# Designing a minibinder for ribosomal protein uS19

The target is small ribosomal subunit protein uS19 from Buchnera aphidicola subsp. Schizaphis graminum.

Target sequence: MPRSLKKGPFIDVSLLKKVEKAVKINDKKPLKTWSRRSTVFPNMVGLTISVHNGRHHIPIFITEEMVGHKLGEFSLTRTYRGHTADKKVKKR

Starting binder: PESLVAYAARKYGEYDPEIDIYLRAFESRRISRRLLRRFLRRQLRVPENREIARDLLRFLRENQ

Predicted starting complex, target first:
């Protein structure tokens, strides 16, 4: 597999290698990654990928509907987002 | 009977690695026929991939 998908969706090369290896040996163990920016590729469907959210690796089971989205969309950051509610002068 | 991956390799040799990833995922039953067709239709808009995408779409229809 070429490692550069320059015109295509972004994927971290180290993650792609881990996925390819897991698929080849049919390894169902969760794969750990920090790459929240990587796109969900079709060969990931059926695997569990643990994506770091800044504090913990959150295990995410990959389904067909996730293909094309970023892994970070499914590994929510801690409640840090709740603290920024001030900026919008919302209730409270 | 010739698989989709074997067909593509035999007829086109090397082709866009993104297409190869989708074909192999389909052959492994990780993704549906519907997802593969949707992806291939998008490839019709990429000049370098138009010929192979059209042919693979035809192959899929004929081997339902």
């Amino acid at each position: 597999m070429p490692r550069s998908l320059k015109k295509g969706p972004f994927i971290d090369v180290s993650l792609l290698k881990k996925v390819e290896k897991a698929v080849k040996i049919n390894d169902k163990k969760p794969l750990k990654t920090w790459s929240r920016r990587s796109t969900v590729f079709p060969n990931m469907v059926g695997l569990t990928i643990s994506v770091h959210n800044g504090r913990h690796h959150i295990p995410i089971f990959i389904t067909e509907e996730m293909v094309g989205h970023k892994l970070g969309e499914f590994s929510l950051t801690r409640t840090y987002r709740g603290h920024t509610a001030d900026k919008k002068v919302k209730k409270r | 009977p010739e698989s989709l991956v074997a067909y593509a390799a035999r007829k086109y040799g090397e082709y866009d690695p993104e297409i190869d990833i989708y074909l192999r995922a389909f052959e492994s039953r990780r993704i549906s026929r519907r997802l593969l067709r949707r992806f291939l239709r998008r490839q019709l808009r990429v000049p370098e991939n138009r010929e192979i995408a059209r042919d693979l779409l035809r192959f899929l229809r004929e081997n339902q």

All structures and binding effects here are computed rather than measured, so they may be mistaken.

## Pro17Tyr and Ala25Ser

In the binder's second helix, Pro17 rests against target Leu5 and Ala25 against target Pro42. What happens when both gain hydroxyl-bearing side chains?

Result: The variant is predicted to bind more tightly and becomes the parent for the next mutations. Tyr17 lies against target Leu16 and hydrogen-bonds to target Glu20. Ser25 keeps the proline contact and adds a hydrogen bond to the backbone of target Asn43. Either polar link could contribute to the gain.

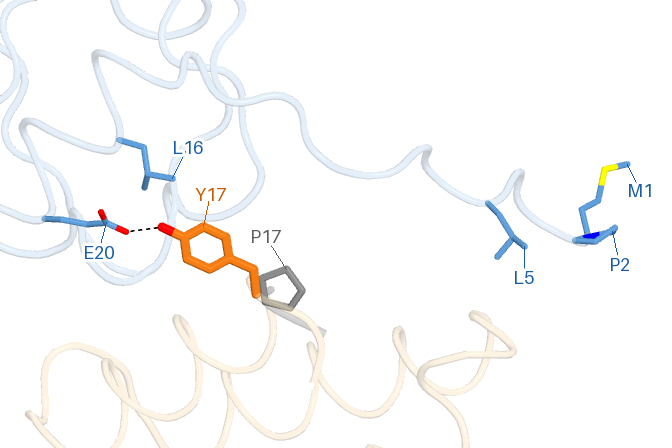
Pro17Tyr near target Leu5, Leu16 and Glu20, with the old side chain gray, the new one orange and target residues blue. These views use one predicted model apiece and draw its polar contacts as dashes; a bond that most other predictions lack is treated as absent in the text.

## Tyr22Ile, Ser32Arg and Leu35Arg

Binder Tyr22, in helix 2, touches target Pro42. The binder's loop residue Ser32 hydrogen-bonds to target Glu64, and its Leu35, in helix 3, meets target Glu64 and Val67. How do isoleucine and two arginines fare here?

Result: They rank far worse, with no reliable placement on the target, and the parent stays. Arginine might seem a natural partner for glutamate, but it may be too long to reproduce serine's close fit. Losing the aromatic ring or the leucine could matter just as much.

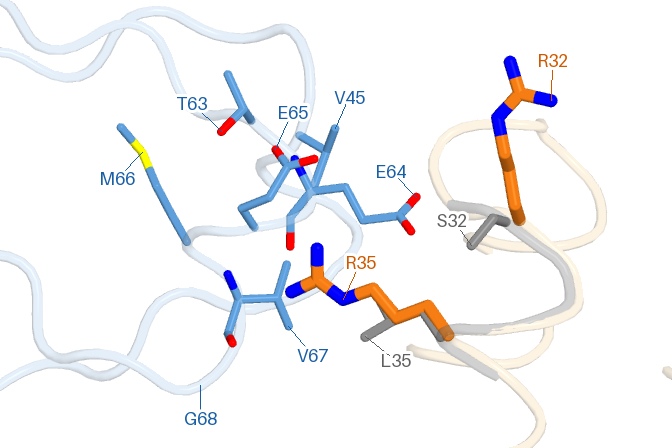
Leu35Arg and Ser32Arg overlaid on the parent's pose, near target Glu64, Glu65 and Val67.

## Arg38Glu and Arg45Leu

Neither of these arginines in binder helix 3 has a lasting contact with the target. Does reversing one charge and removing the other matter?

Result: The ranking is essentially unchanged, and the mutations are not kept. The replacements also stay clear of the target, which probably explains the tolerance.

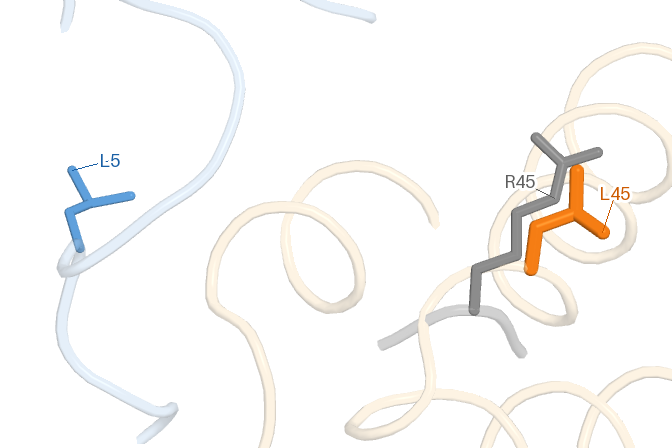
Arg45Leu, with target Leu5.

## Tyr22Ala and Arg30Asn

Binder Tyr22 sits on target Pro42. Arg30, in a binder loop, lies along target Val23 and Asn43 and hydrogen-bonds to the backbone of target Val45. What follows from shortening both?

Result: Predicted binding is much weaker, no dependable complex emerges, and the parent is retained. Alanine cannot cover the surface a ring does, and asparagine probably lacks arginine's reach. Either loss could be responsible.

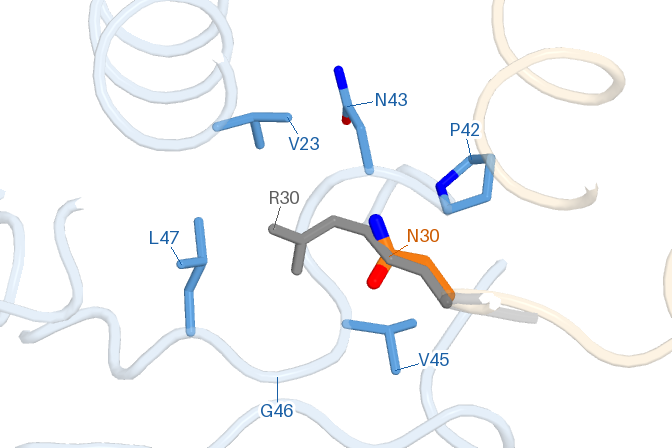
Arg30Asn overlaid on the parent's pose, near target Val23, Asn43 and Val45.

## Tyr22Met and Arg45Leu

Binder Tyr22 contacts target Pro42, whereas binder Arg45 has no steady partner. How does the design respond to nonpolar side chains at both sites?

Result: It ranks far worse, lacks a convincing bound position and is dropped. Arg45Leu was tolerated alongside Arg38Glu, so suspicion falls on Tyr22Met. Aromatic faces stack well against proline, and flexible methionine is probably a poor substitute.

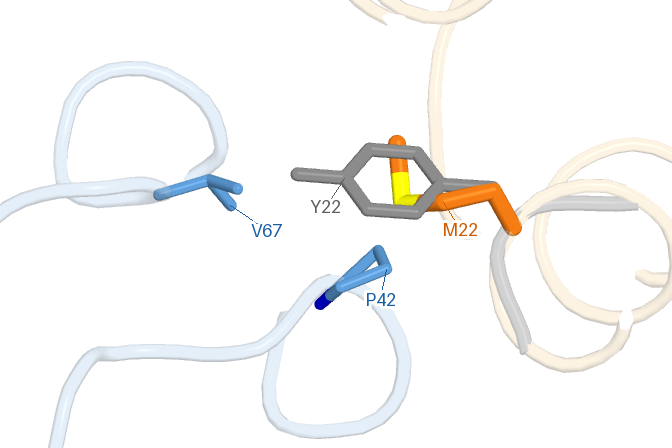
Tyr22Met overlaid on the parent's pose, beside target Pro42 and Val67.

## Tyr22Met and Arg45Met

Methionine again replaces the binder ring on target Pro42, and now also replaces binder Arg45, outside the interface. How does this pairing compare with the parent?

Result: This variant is also predicted to bind much more weakly, with uncertain placement, and is discarded. The shared Tyr22Met is the likeliest cause of both declines.

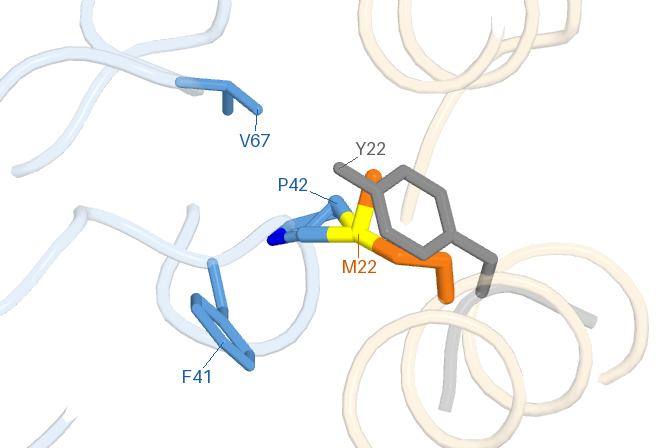
Tyr22Met, with target Phe41, Pro42 and Val67.

## Tyr17Asn, Arg30Met and Leu35His

Binder Tyr17 engages target Leu16 and Glu20, binder Arg30 reaches target Val23, Asn43 and Val45, and binder Leu35 touches target Glu64 and Val67. What does replacing all three do?

Result: The ranking is far worse and the binder's position is unresolved, so the parent stands. Asparagine offers less packing surface, methionine cannot donate arginine's hydrogen bond, and histidine is more polar than leucine. These possible costs cannot be separated.

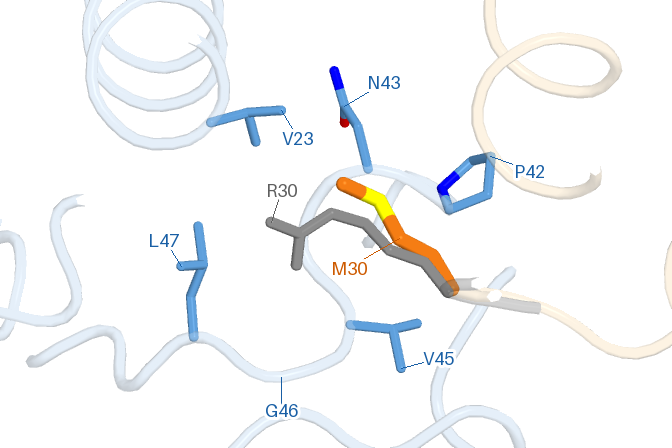
Arg30Met overlaid on the parent's pose, near target Val23, Asn43 and Val45.

## Ser25Tyr, Arg30Met and Ser32Tyr

The binder's Ser25, Arg30 and Ser32 hydrogen-bond to target Asn43, Val45 and Glu64, respectively. What is the effect of two rings and a methionine in their place?

Result: Much weaker binding is predicted, without a trustworthy arrangement, and the variant is set aside. Tyrosines may crowd sites where serines fit closely, while methionine gives up the group that bonds to the target backbone.

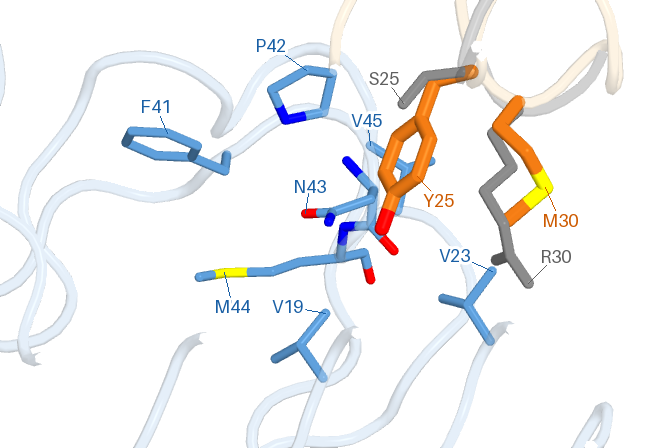
Arg30Met and Ser25Tyr overlaid on the parent's pose, near target Val23, Pro42, Asn43 and Val45.

## Ile21Tyr, Leu35Lys and Arg38Leu

Ile21, in binder helix 2, nestles against target Phe41, Pro42 and Asn43. Binder Leu35 meets target Glu64 and Val67, while binder Arg38 has no regular contact. Where does this combination rank?

Result: It ranks far worse than the parent, which remains, and cannot be placed with confidence. Tyrosine may be too bulky for isoleucine's site, or lysine's charge may sit badly beside the target valine.

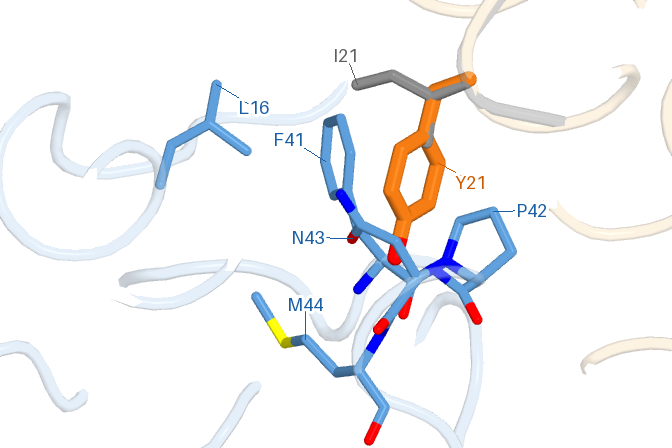
Ile21Tyr overlaid on the parent's pose, near target Phe41, Pro42 and Asn43.

## Ser3Thr and Tyr22Trp

Ser3, near the binder's amino terminus, makes no steady contact, and binder Tyr22 rests on target Pro42. What comes of enlarging each?

Result: Tighter binding is predicted, and this is the new parent. Trp22 spans target Pro42 and Val67, while Thr3 stays off the interface. The broader ring probably supplies the gain by covering more nonpolar surface, although it is not tested alone.

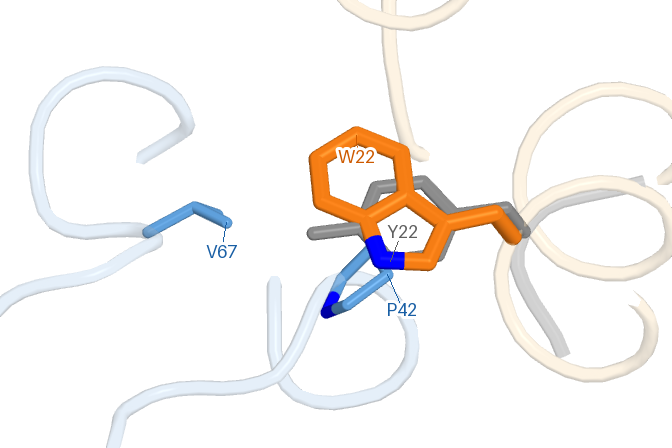
Tyr22Trp, with target Pro42 and Val67.

## Trp22Leu and Glu48Gln

Binder Trp22 covers target Pro42 and Val67, while Glu48, in binder helix 4, has no stable partner in this parent. How do leucine and glutamine compare?

Result: The variant ranks far worse, has no well-defined binding position and is not kept. The likely reason is that leucine, though hydrophobic, lacks tryptophan's broad, flat face.

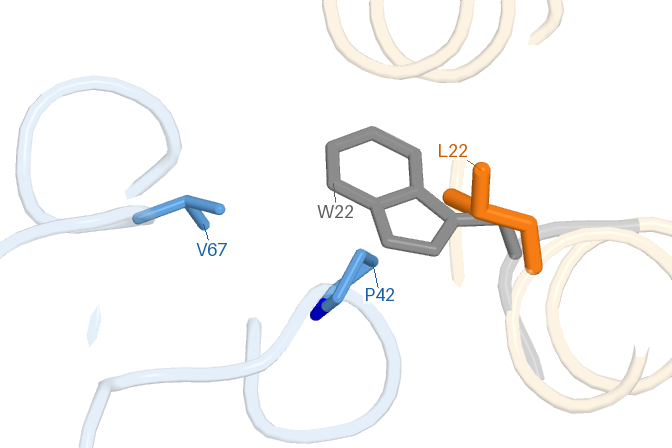
Trp22Leu, with target Pro42 and Val67.

## Asp16Tyr and Trp22Ile

The binder's loop residue Asp16 has no lasting contact in this parent, and its Trp22 lies over target Pro42 and Val67. What if the first gains a ring and the second becomes a branched chain?

Result: The design is predicted to bind much more weakly, leaving the parent in place. With the geometry uncertain, no new contacts can be assigned, but the outcome fits a preference for a ring at binder position 22.

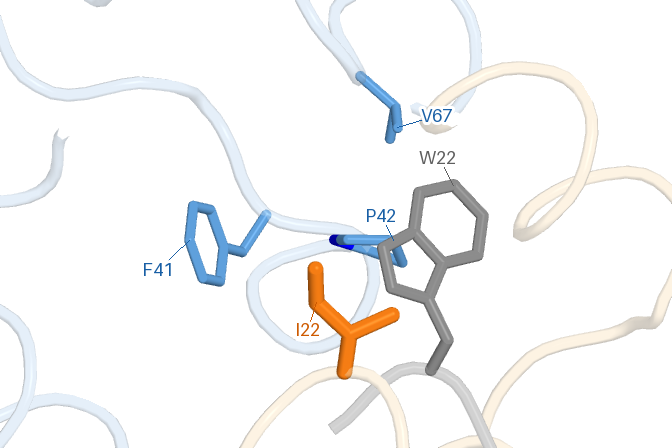
Trp22Ile, with target Phe41, Pro42 and Val67.

## Leu4Ile and Ser28Glu

Neither Leu4 in binder helix 1 nor Ser28 in binder helix 2 consistently touches the target. Do altered branching and an added negative charge make a difference?

Result: The variant ranks about level with the parent and is not adopted. Glu28 only grazes target Val23, whose nonpolar side chain presumably offers a carboxylate little.

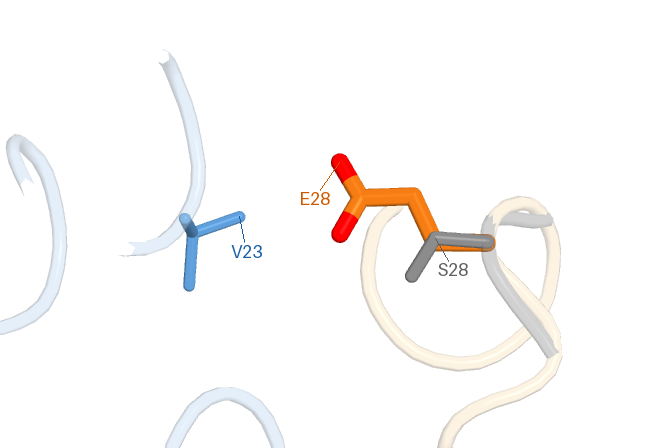
Ser28Glu, with target Val23.

## Ser28Glu and Glu51Ala

Ser28Glu now accompanies a mutation in binder helix 4, and neither original residue has a steady target contact. What does relocating a negative charge in this way do?

Result: Predicted binding hardly changes, and the parent carries on. Glu28 again brushes target Val23, and Ala51 stays clear, suggesting that both sites are peripheral.

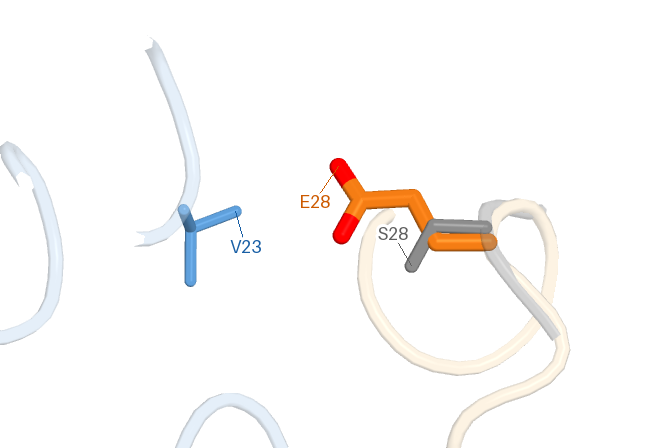
Ser28Glu beside target Val23.

## Ala9Arg, Leu23Ala and Arg29Gly

The binder's Ala9 in helix 1, Leu23 in helix 2 and Arg29 in the following loop all lack persistent target contacts. How does changing them together affect the design?

Result: It ranks better and takes over as parent. None of the new residues engages the target, but binder Arg24 gains a salt bridge to target Glu20. Glycine's flexibility or altered internal packing might let the helix settle differently, though the contacts do not reveal which mutation matters.

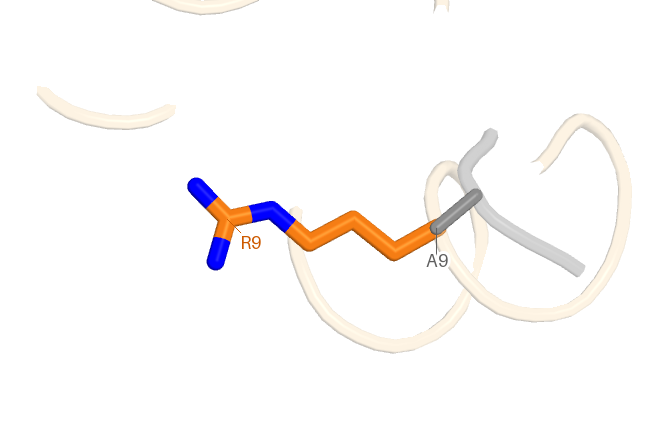
Ala9Arg, with no target residue near enough to draw.

## Trp22Leu, Ser25Ile and Val46Tyr

Binder Trp22 covers target Pro42 and Val67, and binder Ser25 touches that proline and bonds to the backbone of target Asn43. Val46, in a binder loop, has no steady partner. What do these replacements bring?

Result: The variant ranks far worse and is passed over. It docks differently, with Leu22 on target Phe41 and Pro42, and Ile25 on target Asn43. Tyr46 lies against target Lys70 and hydrogen-bonds to target Glu73. These contacts apparently cannot make up for the lost tryptophan and serine hydroxyl.

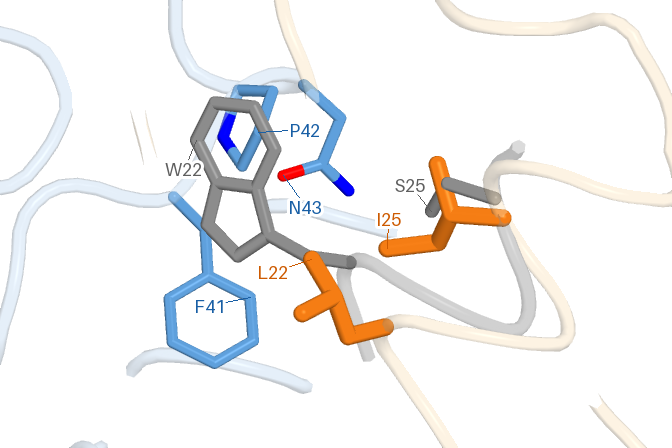
Trp22Leu and Ser25Ile near target Phe41, Pro42 and Asn43, with the parent overlaid on the variant's pose.

## Glu18Trp, Trp22Thr and Leu35Tyr

Glu18, in binder helix 2, touches target Pro9. Binder Trp22 meets target Pro42 and Val67, and binder Leu35 meets target Glu64 and Val67. What happens when aromatic bulk is redistributed among them?

Result: The variant is predicted to bind more weakly, so the parent is kept. In a shifted pose, Trp18 contacts target Gly8, Pro9 and Phe41, Thr22 retains only target Pro42, and Tyr35 meets target Glu64 and Glu65. Binder Tyr17 gains target Ile11 and Phe41, and binder Ile31 gains target Val67, but binder Ile21 loses target Pro42. The added packing may only partly offset poorer coverage of that proline.

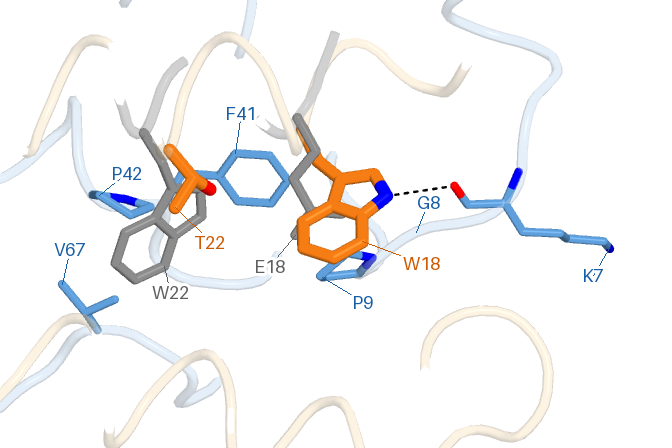
Glu18Trp and Trp22Thr, with target Gly8, Pro9, Phe41, Pro42 and Val67.

## The final design and what the target favors

The best design is the variant that introduces Ala9Arg, Leu23Ala and Arg29Gly, and it inherits Pro17Tyr, Ala25Ser, Ser3Thr and Tyr22Trp. It ranks far better than the start, with a confidently predicted interface.

Final binder: PETLVAYARRKYGEYDYEIDIWARSFESGRISRRLLRRFLRRQLRVPENREIARDLLRFLRENQ

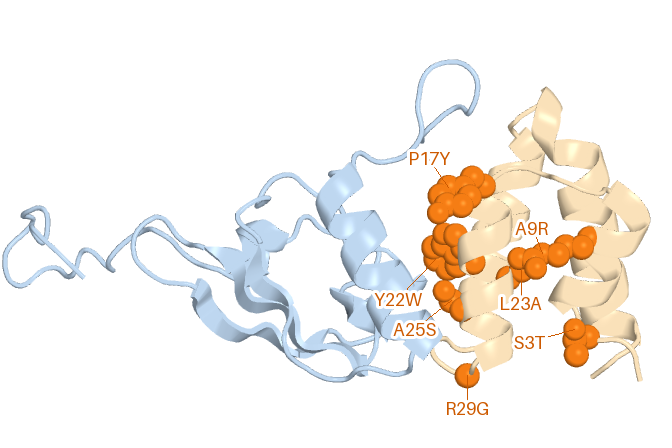
The final complex, with the target pale blue, the binder pale orange and side chains that differ from the start as orange spheres.

The predictions favor a binder that surrounds target Pro42 with close packing. The clearest preference is for an aromatic ring at binder position 22, with tryptophan reaching target Val67 as well. Branched hydrophobic residues complete the patch: binder Ile21 against target Leu16 and Phe41 through Asn43, binder Ile31 against target Pro42 and Val45, and binder Leu35 against target Glu64 and Val67.

Around this patch, the models favor polar groups of suitable reach. Binder Tyr17 and Arg24 engage target Glu20, the small binder Ser25 and long Arg30 bond to the target backbone, and binder Ser32 holds target Glu64. Farther out, binder Glu18 touches target Pro9, and binder Glu48 hydrogen-bonds to target Ser4.

Above all, the predictions argue against a nonaromatic residue at binder position 22. More tentatively, since these mutations come in groups, they discourage bulky replacements for binder Ile21, Ser25 or Ser32, the loss of Arg30, and charged or polar replacements for Leu35.